# Designing a nanobody against tick survivin

The target is survivin from hard ticks (Ixodidae), a member of the inhibitor-of-apoptosis protein family. The binding site combines an acidic stretch of loops and neighbouring structure with a long helix bearing both charged and nonpolar side chains.

Target sequence: MAVDLTLNTVLLHRTDLEMDLEENRLASFGQWPLTGNCKCTPQRMAEAGFYHCPTENEPDLVRCYVCFKELDGWEPDDDPFGEHSRATDCAFVQLRKKEQEMTRLDYIKLQCERAKNRARKLYEVRVAQLERAQREVKHELDKVRKERALSAAYNGP

Starting nanobody: EVQLVESGGGLVQAGDSLRLSCTASGRTSRIKYVAWFRQAPGKEREFVSVIRWNGPDTDYADSVRGRFSISADSAKNTVYLQMNSLKPEDTAVYYCAVSNQSYSDLYLWRFNIDHWGQGTQVTVSS

Computed backbone of the complex, before any changes:
């Protein structure tokens, strides 16, 4: 049974907890679509902090376990660490250590950053949900006002 | 990597129209949203409008709703901002921005801007 790694499930239900280990990130790439000679292999993705979180429309979508940055549209010559570094100021990229070279302090610092980033992303999701709800209420009020205006016009004569 | 070129700014009279263009080149395959922001002298940069790159979804700031229209020509990798009934309050540097974030909620993109253009000046005189 596949783990649900969609962003909402990751943020709310922490289905990404085991993605702090490179071997678990690598295991997520079972359906990786680039099969030819390329730099963006599952192993290189996992080394760069990414796990595979595809959608129907984005089969090559990946996400960093620390900063939650999502990237897709991969081309054979793309270097995963290079793309991660260009796209973000992520603590994982700034650490620049292989997993086996990480100290316990390094690990704790990354997990603190991960927790901070999860909280920030969840806040952003909540704000977006609130803004959507406010727009839906405004739309329904405008619809009622238009219906009242049309009813008054038709009942005039 | 991604290069954004804005054009179409200028000096116009209140009530006039302008159309801004933002053309993306280079690595465009990752673009999910294109937005317009503006910054008036002495003020913070503010959201104007957004469009989903390959879909019909759009949104507008309340201050421009009904007057501005955002659209895209995917064959030309270009997003347009049609600005009608311009007011002196619309005077600002207008920036094109892109988000590569694959989030489905139209409101979440604003927290994840990946590239900014250099800006184009729009001046609306009384």
């Amino acid at each position: 049974m596949a783990v649900d790694l969609t962003l909402n499930t990751v943020l709310l239900h922490r289905t990404d907890l085991e993605m702090d280990l490179e071997e678990n990130r690598l295991a997520s790439f079972g359906q990786w679509p680039l099969t030819g000679n390329c730099k963006c292999t599952p192993q290189r993705m996992a080394e760069a902090g990414f796990y595979h979180c595809p959608t129907e429309n984005e089969p090559d979508l990946v996400r960093c376990y620390v900063c939650f940055k999502e990237l897709d549209g991969w081309e054979p010559d793309d270097d995963p660490f290079g793309e991660h570094s260009r796209a973000t100021d992520c603590a994982f990229v700034q650490l620049r250590k292989k997993e086996q070279e990480m100290t316990r302090l390094d690990y704790i610092k990354l997990q603190c950053e991960r927790a901070k980033n999860r909280a920030r992303k969840l806040y952003e999701v909540r704000v977006a949900q609130l803004e959507r709800a406010q727009r839906e209420v405004k739309h329904e009020l405008d619809k009622v006002r238009k219906e009242r205006a049309l009813s008054a016009a038709y009942n005039g004569p | 990597e991604v290069q954004l070129v804005e054009s179409g700014g200028g000096l116009v009279q209140a009530g006039d129209s302008l159309r801004l263009s933002c053309t993306a080149s280079g690595r465009t395959s990752r673009i999910k949203y294109v937005a317009w922001f503006r910054q008036a002298p002495g003020k913070e940069r503010e959201f104007v409008s957004v469009i989903r790159w390959n879909g019909p979804d759009t949104d507008y700031a309340d201050s421009v709703r009904g007057r501005f229209s955002i659209s895209a020509d995917s064959a030309k990798n270009t997003v347009y901002l049609q600005m009608n009934s311009l007011k002196p309050e619309d005077t600002a540097v207008y920036y094109c921005a892109v988000s590569n974030q694959s989030y489905s909620d139209l409101y979440l993109w604003r927290f994840n801007i990946d590239h900014w253009g250099q800006g184009t000046q729009v001046t609306v005189s009384s």

Residues are numbered sequentially along each chain, not by an antibody convention. All structures and binding effects here are computed, so experiments could tell a different story. Each trial makes substitutions in the parent, the best design up to that point.

## Trial 1: Ser102 to Asn, Trp109 to Phe

In the binder's CDR3, Ser102 hydrogen-bonds to target Glu58 and packs against Leu61, while Trp109 has no steady contact. The pair is predicted to enhance affinity and is carried forward. Asn102 simply rests against Glu58, and Phe109 stays uninvolved, so the contacts do not explain the gain.

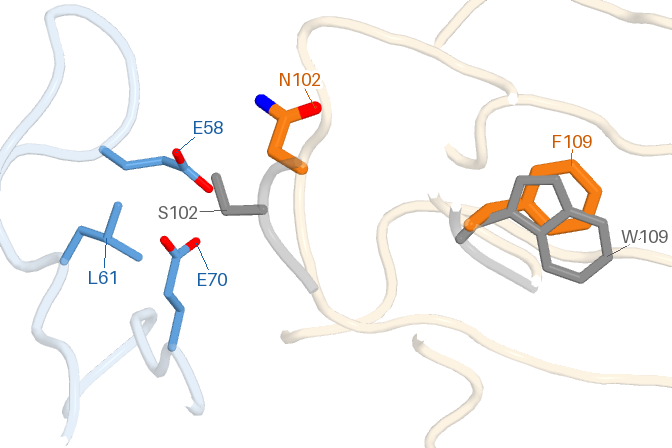
Ser102 to Asn and Trp109 to Phe, with target Glu58, Leu61 and Glu70; old side chains are gray, new ones orange and target residues blue. Throughout, dashed lines are the polar contacts of just the one model drawn; the description keeps to bonds found in a majority of the models.

## Trial 2: Asn102 to Arg, Tyr107 to Arg, Leu108 to Lys

Binder Asn102 touches target Glu58. Further along CDR3, Tyr107 lies against the target helix at Ala128, Arg132 and Arg135, hydrogen-bonding to the last, and Leu108 covers Glu124, Val125 and Ala128.

In the model, this form performs far worse than the parent, which stays. No reliable binding pose emerges. Plausibly, Arg107 is repelled by the helix's arginines and Lys108 suits a partly nonpolar surface poorly.

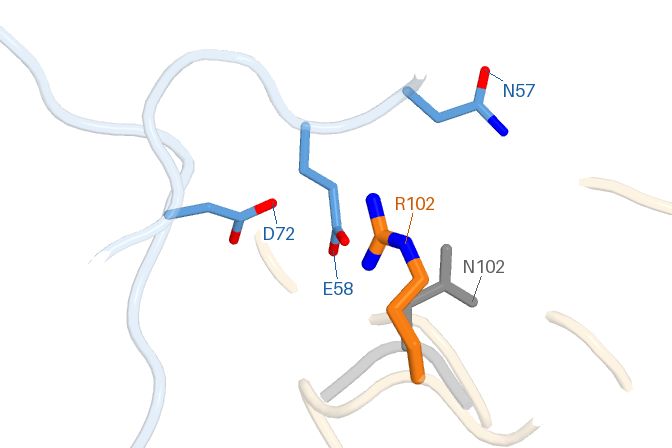
Asn102 to Arg, laid onto the parent's pose, with target Asn57, Glu58 and Asp72.

## Trial 3: Lys32 to Gly, Asn112 to Asp, Asp114 to Ala

Binder Lys32, in CDR1, forms a salt bridge with target Asp72. In CDR3, Asn112 hydrogen-bonds to target Lys121, and Asp114 pairs with Lys69.

Predicted binding drops sharply, and the substitutions are discarded. The variant cannot be placed with confidence, perhaps because neither glycine nor alanine can sustain a salt bridge.

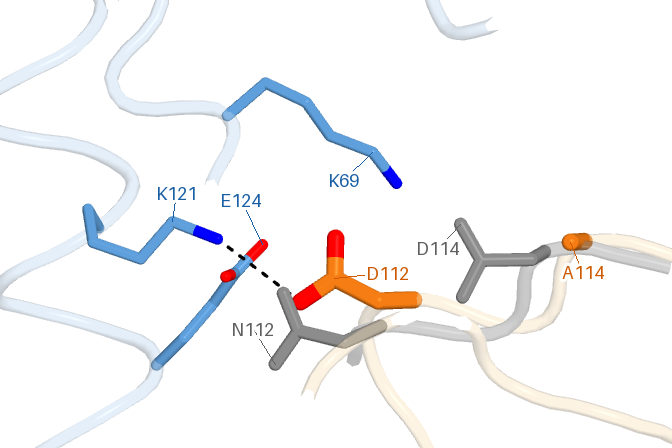
Asn112 to Asp and Asp114 to Ala, with target Lys69, Lys121 and Glu124.

## Trial 4: Ser29 to Asp, Tyr107 to Phe

Ser29 in CDR1 grazes target Glu75, and binder Tyr107 both packs on the helix and hydrogen-bonds to Arg135. The computed effect is a large reduction in affinity, so the parent stands.

Phe107 still packs but loses the hydrogen bond, while Asp29 brings negative charge beside Glu75. Either could be costly, and a new salt bridge from binder Lys32 to target Glu58 apparently cannot compensate.

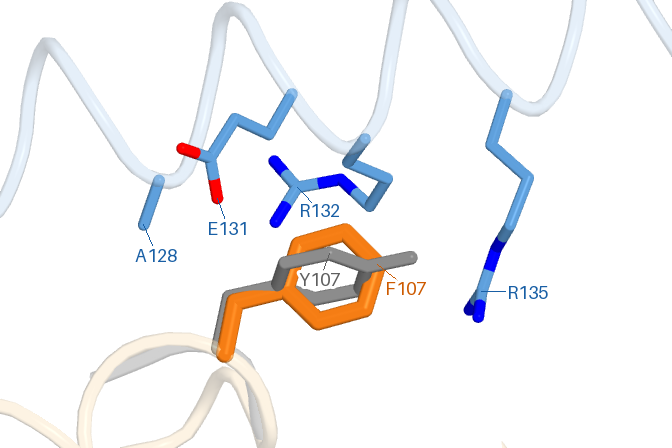
Tyr107 to Phe, with target Ala128, Glu131, Arg132 and Arg135.

## Trial 5: Trp53 to Thr, Phe111 to Tyr

Trp53 in CDR2 makes no lasting contact, whereas Phe111 in CDR3 packs against target Glu124 and Val127. The variant is predicted to perform on a par with the parent and is not adopted.

Thr53 also stays clear of the target. Tyr111 touches only Glu124, and binder Gln101 stops packing on target Glu70. Keeping an aromatic ring at 111 may be enough here.

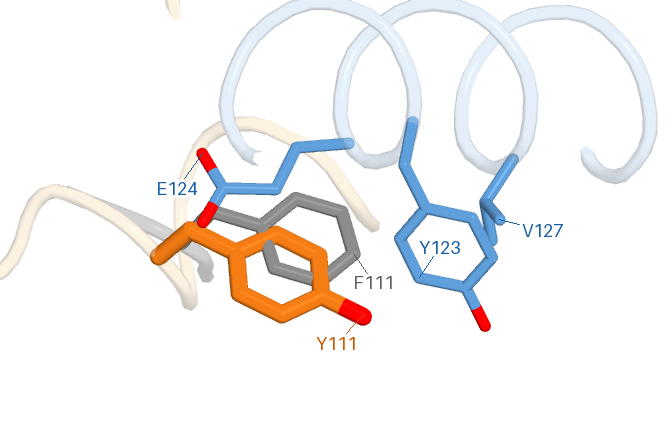
Phe111 to Tyr, with target Tyr123, Glu124 and Val127.

## Trial 6: Gln101 to Leu, Phe111 to Leu

In CDR3, Gln101 packs against and hydrogen-bonds to target Glu70, while Phe111 sits on Glu124 and Val127. Modelled binding falls steeply, and the parent is retained.

No convincing pose is found. Leucine at 101 cannot hydrogen-bond to a carboxylate, a possible cost that cannot be separated from losing the ring at 111.

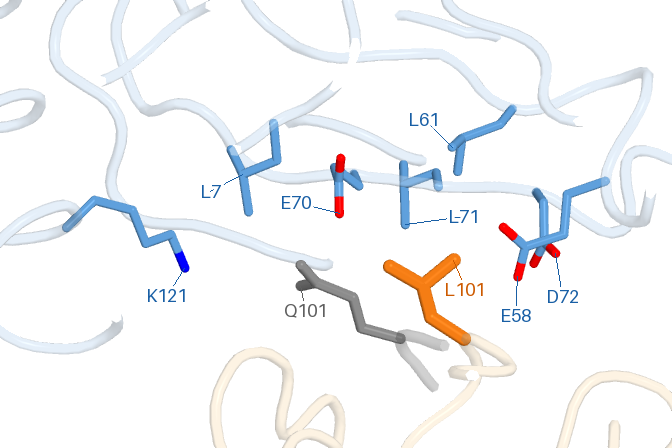
Gln101 to Leu, with target residues including Glu58, Leu61, Glu70 and Asp72.

## Trial 7: Asn102 to Thr, Arg110 to Tyr

Binder Asn102 contacts target Glu58, and Arg110 in CDR3 forms a salt bridge with Glu131. These substitutions are predicted to reduce affinity and are set aside.

Thr102 packs on Glu58 and Leu61, and binder Phe111 reaches target Tyr123, but Tyr110 only brushes Glu131. The lost charge pair probably outweighs the added packing.

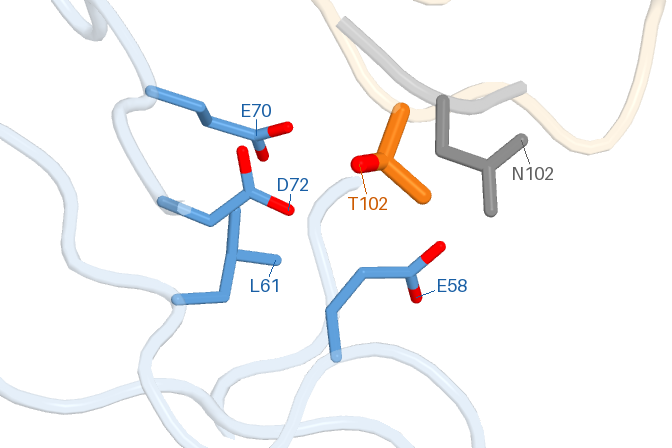
Asn102 to Thr, with target Glu58, Leu61, Glu70 and Asp72.

## Trial 8: Asp59 to Ser, Phe111 to Leu

Asp59 in CDR2 pairs with target Arg135, and binder Phe111 covers Glu124 and Val127. This form is expected to bind less well than the parent, which remains in place.

Ser59 makes no steady contact, and Leu111 packs on Glu124 and Val125. Binder Arg110 loses its salt bridge to Glu131, which Tyr107 now hydrogen-bonds, while Asn112 switches from target Lys121 to Lys69. The lost salt bridges may explain the decline. Since Leu111 allows a pose here, Leu101 looks more suspect in trial 6.

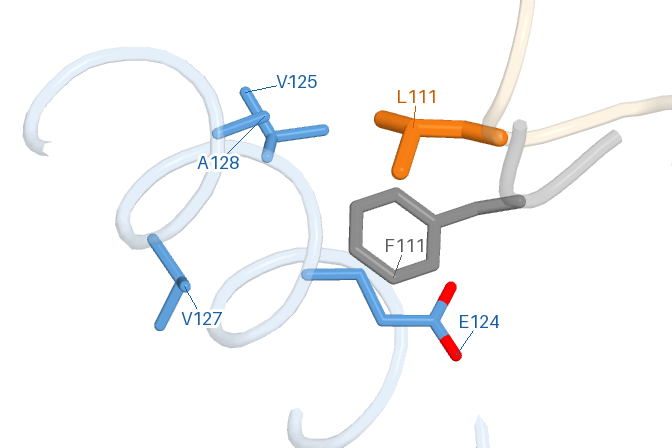
Phe111 to Leu, with target Glu124, Val125, Val127 and Ala128.

## Trial 9: Arg30 to Gly, Phe111 to Thr

Arg30 in CDR1 hydrogen-bonds to the backbone of target Asp72 and forms salt bridges with Asp78 and Glu83. Binder Phe111 packs on the helix.

Predicted binding goes down a long way, and neither substitution is kept. The pose becomes uncertain, likely because glycine abandons the acidic cluster while threonine covers less of the helix.

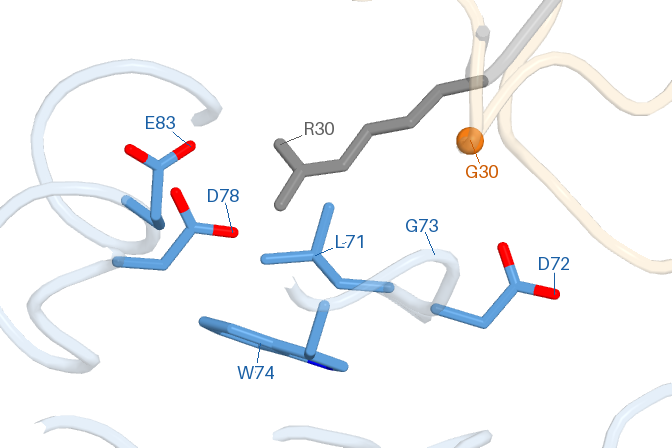
Arg30 to Gly, with target residues including Asp72, Asp78 and Glu83.

## Trial 10: Lys32 to Ser, Tyr107 to Lys

Binder Lys32 pairs with target Asp72, and Tyr107 lies against Ala128, Arg132 and Arg135. The prediction is strongly affinity-reducing, leaving the parent unchanged.

The model finds no dependable pose. Ser32 gives up a salt bridge, and Lys107 would put positive charge among arginines, so both are plausible causes.

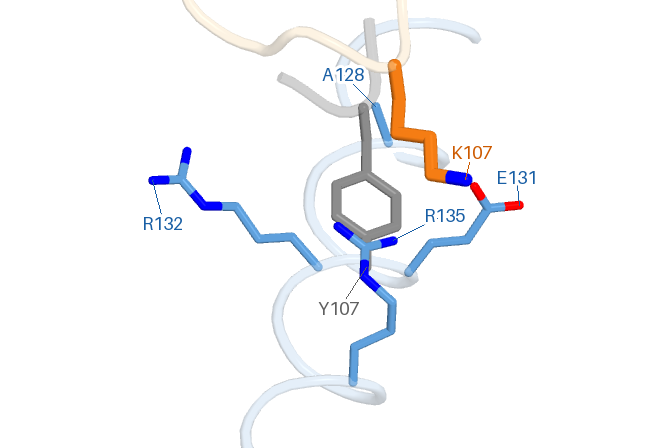
Tyr107 to Lys, with target Ala128, Glu131, Arg132 and Arg135.

## Trial 11: Arg30 to Lys, Leu108 to Phe

Binder Arg30 engages target Asp72, Asp78 and Glu83, while Leu108 fits against Glu124, Val125 and Ala128. Computed performance is far below the parent's, and the variant is dropped.

Although both substitutions look conservative, no trustworthy pose results. Lysine may be unable to bridge several partners as arginine's broad guanidinium group does, or phenylalanine may crowd the helix.

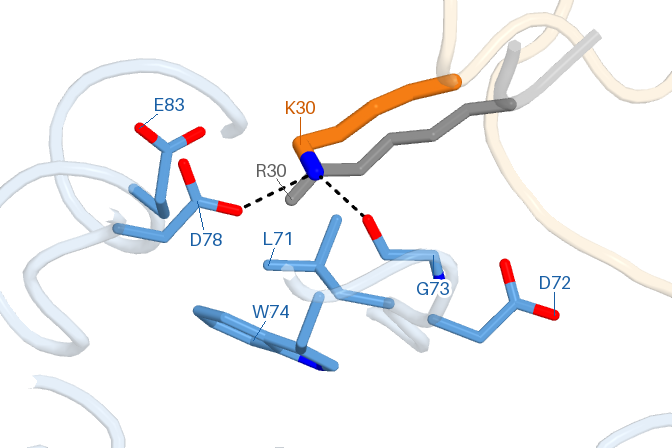
Arg30 to Lys, with target residues including Asp72, Asp78 and Glu83.

## Trial 12: Tyr103 to Ala, Asp105 to Asn, Phe111 to Tyr

In the parent's CDR3, Tyr103 has no steady contact, Asp105 forms a salt bridge with target Arg132, and Phe111 packs on Glu124 and Val127. Modelled binding goes up, and this variant becomes the parent.

Asn105 hydrogen-bonds to the backbone of Ala128 and packs against Ala128 and Arg132. Ala103 has no steady partner, Tyr111 touches Glu124, and binder framework residue Asp62 gains a salt bridge with target Arg135. Asparagine's amide can donate a hydrogen bond, which aspartate's carboxylate cannot. That may help, though no variant isolates it.

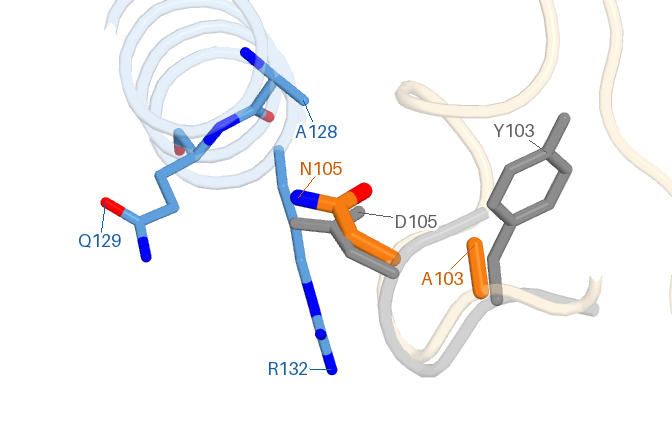
Asp105 to Asn and Tyr103 to Ala, with target Ala128, Gln129 and Arg132.

## Trial 13: Tyr33 to Phe, Ser104 to Asp

Tyr33 in CDR1 has no lasting target contact, and Ser104 in CDR3 grazes target Arg132. The pair is predicted to enhance affinity and passes into the next parent.

Phe33 stays uninvolved, and Asp104 still only skims Arg132, so direct contacts offer no explanation. Longer-range attraction between Asp104 and the helix's arginines is one possibility.

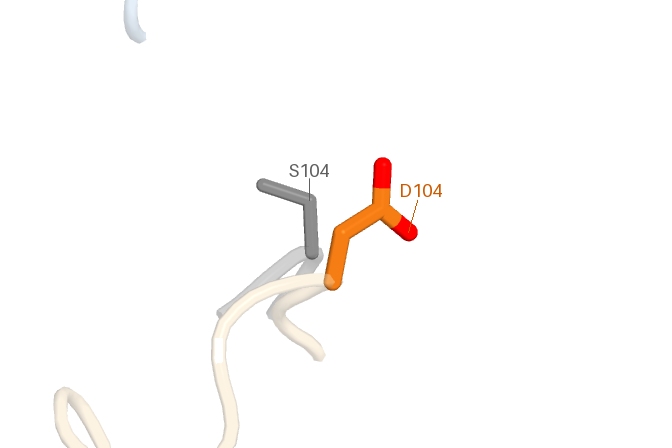
Ser104 to Asp, with no target residue near enough to be drawn.

## Trial 14: Arg30 to Asn, Asn105 to Arg

Binder Arg30 holds target Asp72, Asp78 and Glu83, despite the like charge of Arg86 nearby. Binder Asn105 contacts Ala128 and Arg132.

This form is predicted to perform far worse, so the parent stays. Its placement is unresolved. Asn30 is short and uncharged, and Arg105 would face target Arg132, which could weaken both parts of the interface.

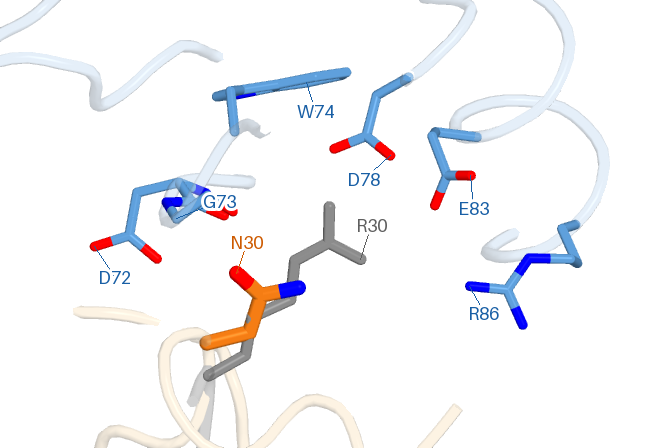
Arg30 to Asn, with target residues including Asp72, Asp78, Glu83 and Arg86.

## Trial 15: Arg30 to Asn, Asn105 to Trp

Binder Arg30 again starts in the acidic cluster, with Asn105 against target Ala128 and Arg132. Expected binding plunges, and the parent is kept.

Again there is no reliable pose. The shared loss of Arg30 is the simplest explanation, although tryptophan and arginine could both be too bulky at 105.

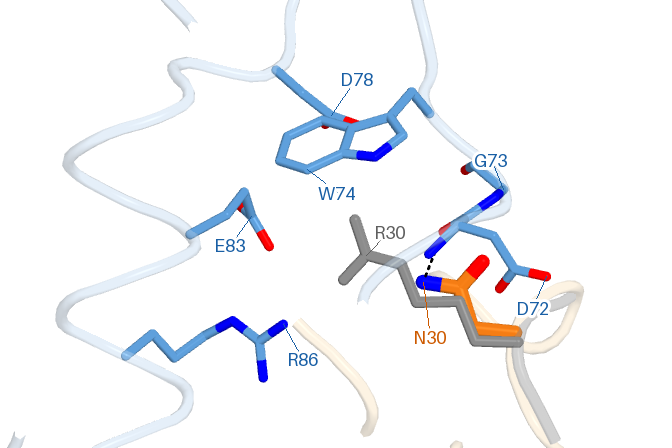
Arg30 to Asn, with the target's Asp72, Asp78, Glu83 and Arg86 among the residues drawn.

## The final design

The best design comes from trial 13. It carries Tyr33 to Phe, Ser102 to Asn, Tyr103 to Ala, Ser104 to Asp, Asp105 to Asn, Trp109 to Phe and Phe111 to Tyr. It is predicted to bind far better than the start, with a confidently modelled interface.

Final nanobody: EVQLVESGGGLVQAGDSLRLSCTASGRTSRIKFVAWFRQAPGKEREFVSVIRWNGPDTDYADSVRGRFSISADSAKNTVYLQMNSLKPEDTAVYYCAVSNQNADNLYLFRYNIDHWGQGTQVTVSS

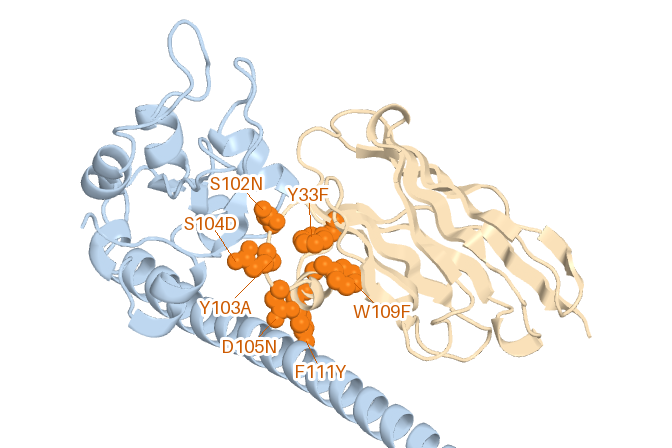
The final complex, with the target pale blue, the binder pale orange and side chains that differ from the start as orange spheres.

## What this target wants from a binder

The predictions favor positive charge in CDR1, facing the acidic patch: Arg27 at target Glu75 and Asp78, Arg30 at Asp78 and Glu83, and Lys32 at Asp72. Arg27 is never varied, so its support comes from contacts alone.

Along the helix, they favor a small amide at binder position 105, tyrosine at 107, leucine at 108 and an aromatic ring at 111. Polar partners complete the interface: binder Gln101 at target Glu70, Asn112 at Lys121, Asp114 at Lys69 and Asp62 at Arg135.

The modelled results argue against replacing Arg30, Lys32 or Tyr107, placing acid beside target Glu75, putting positive charge at binder positions 105, 107 or 108, and giving up the charges of Asp59 or Arg110. Because substitutions always come in groups, each of these preferences is an inference.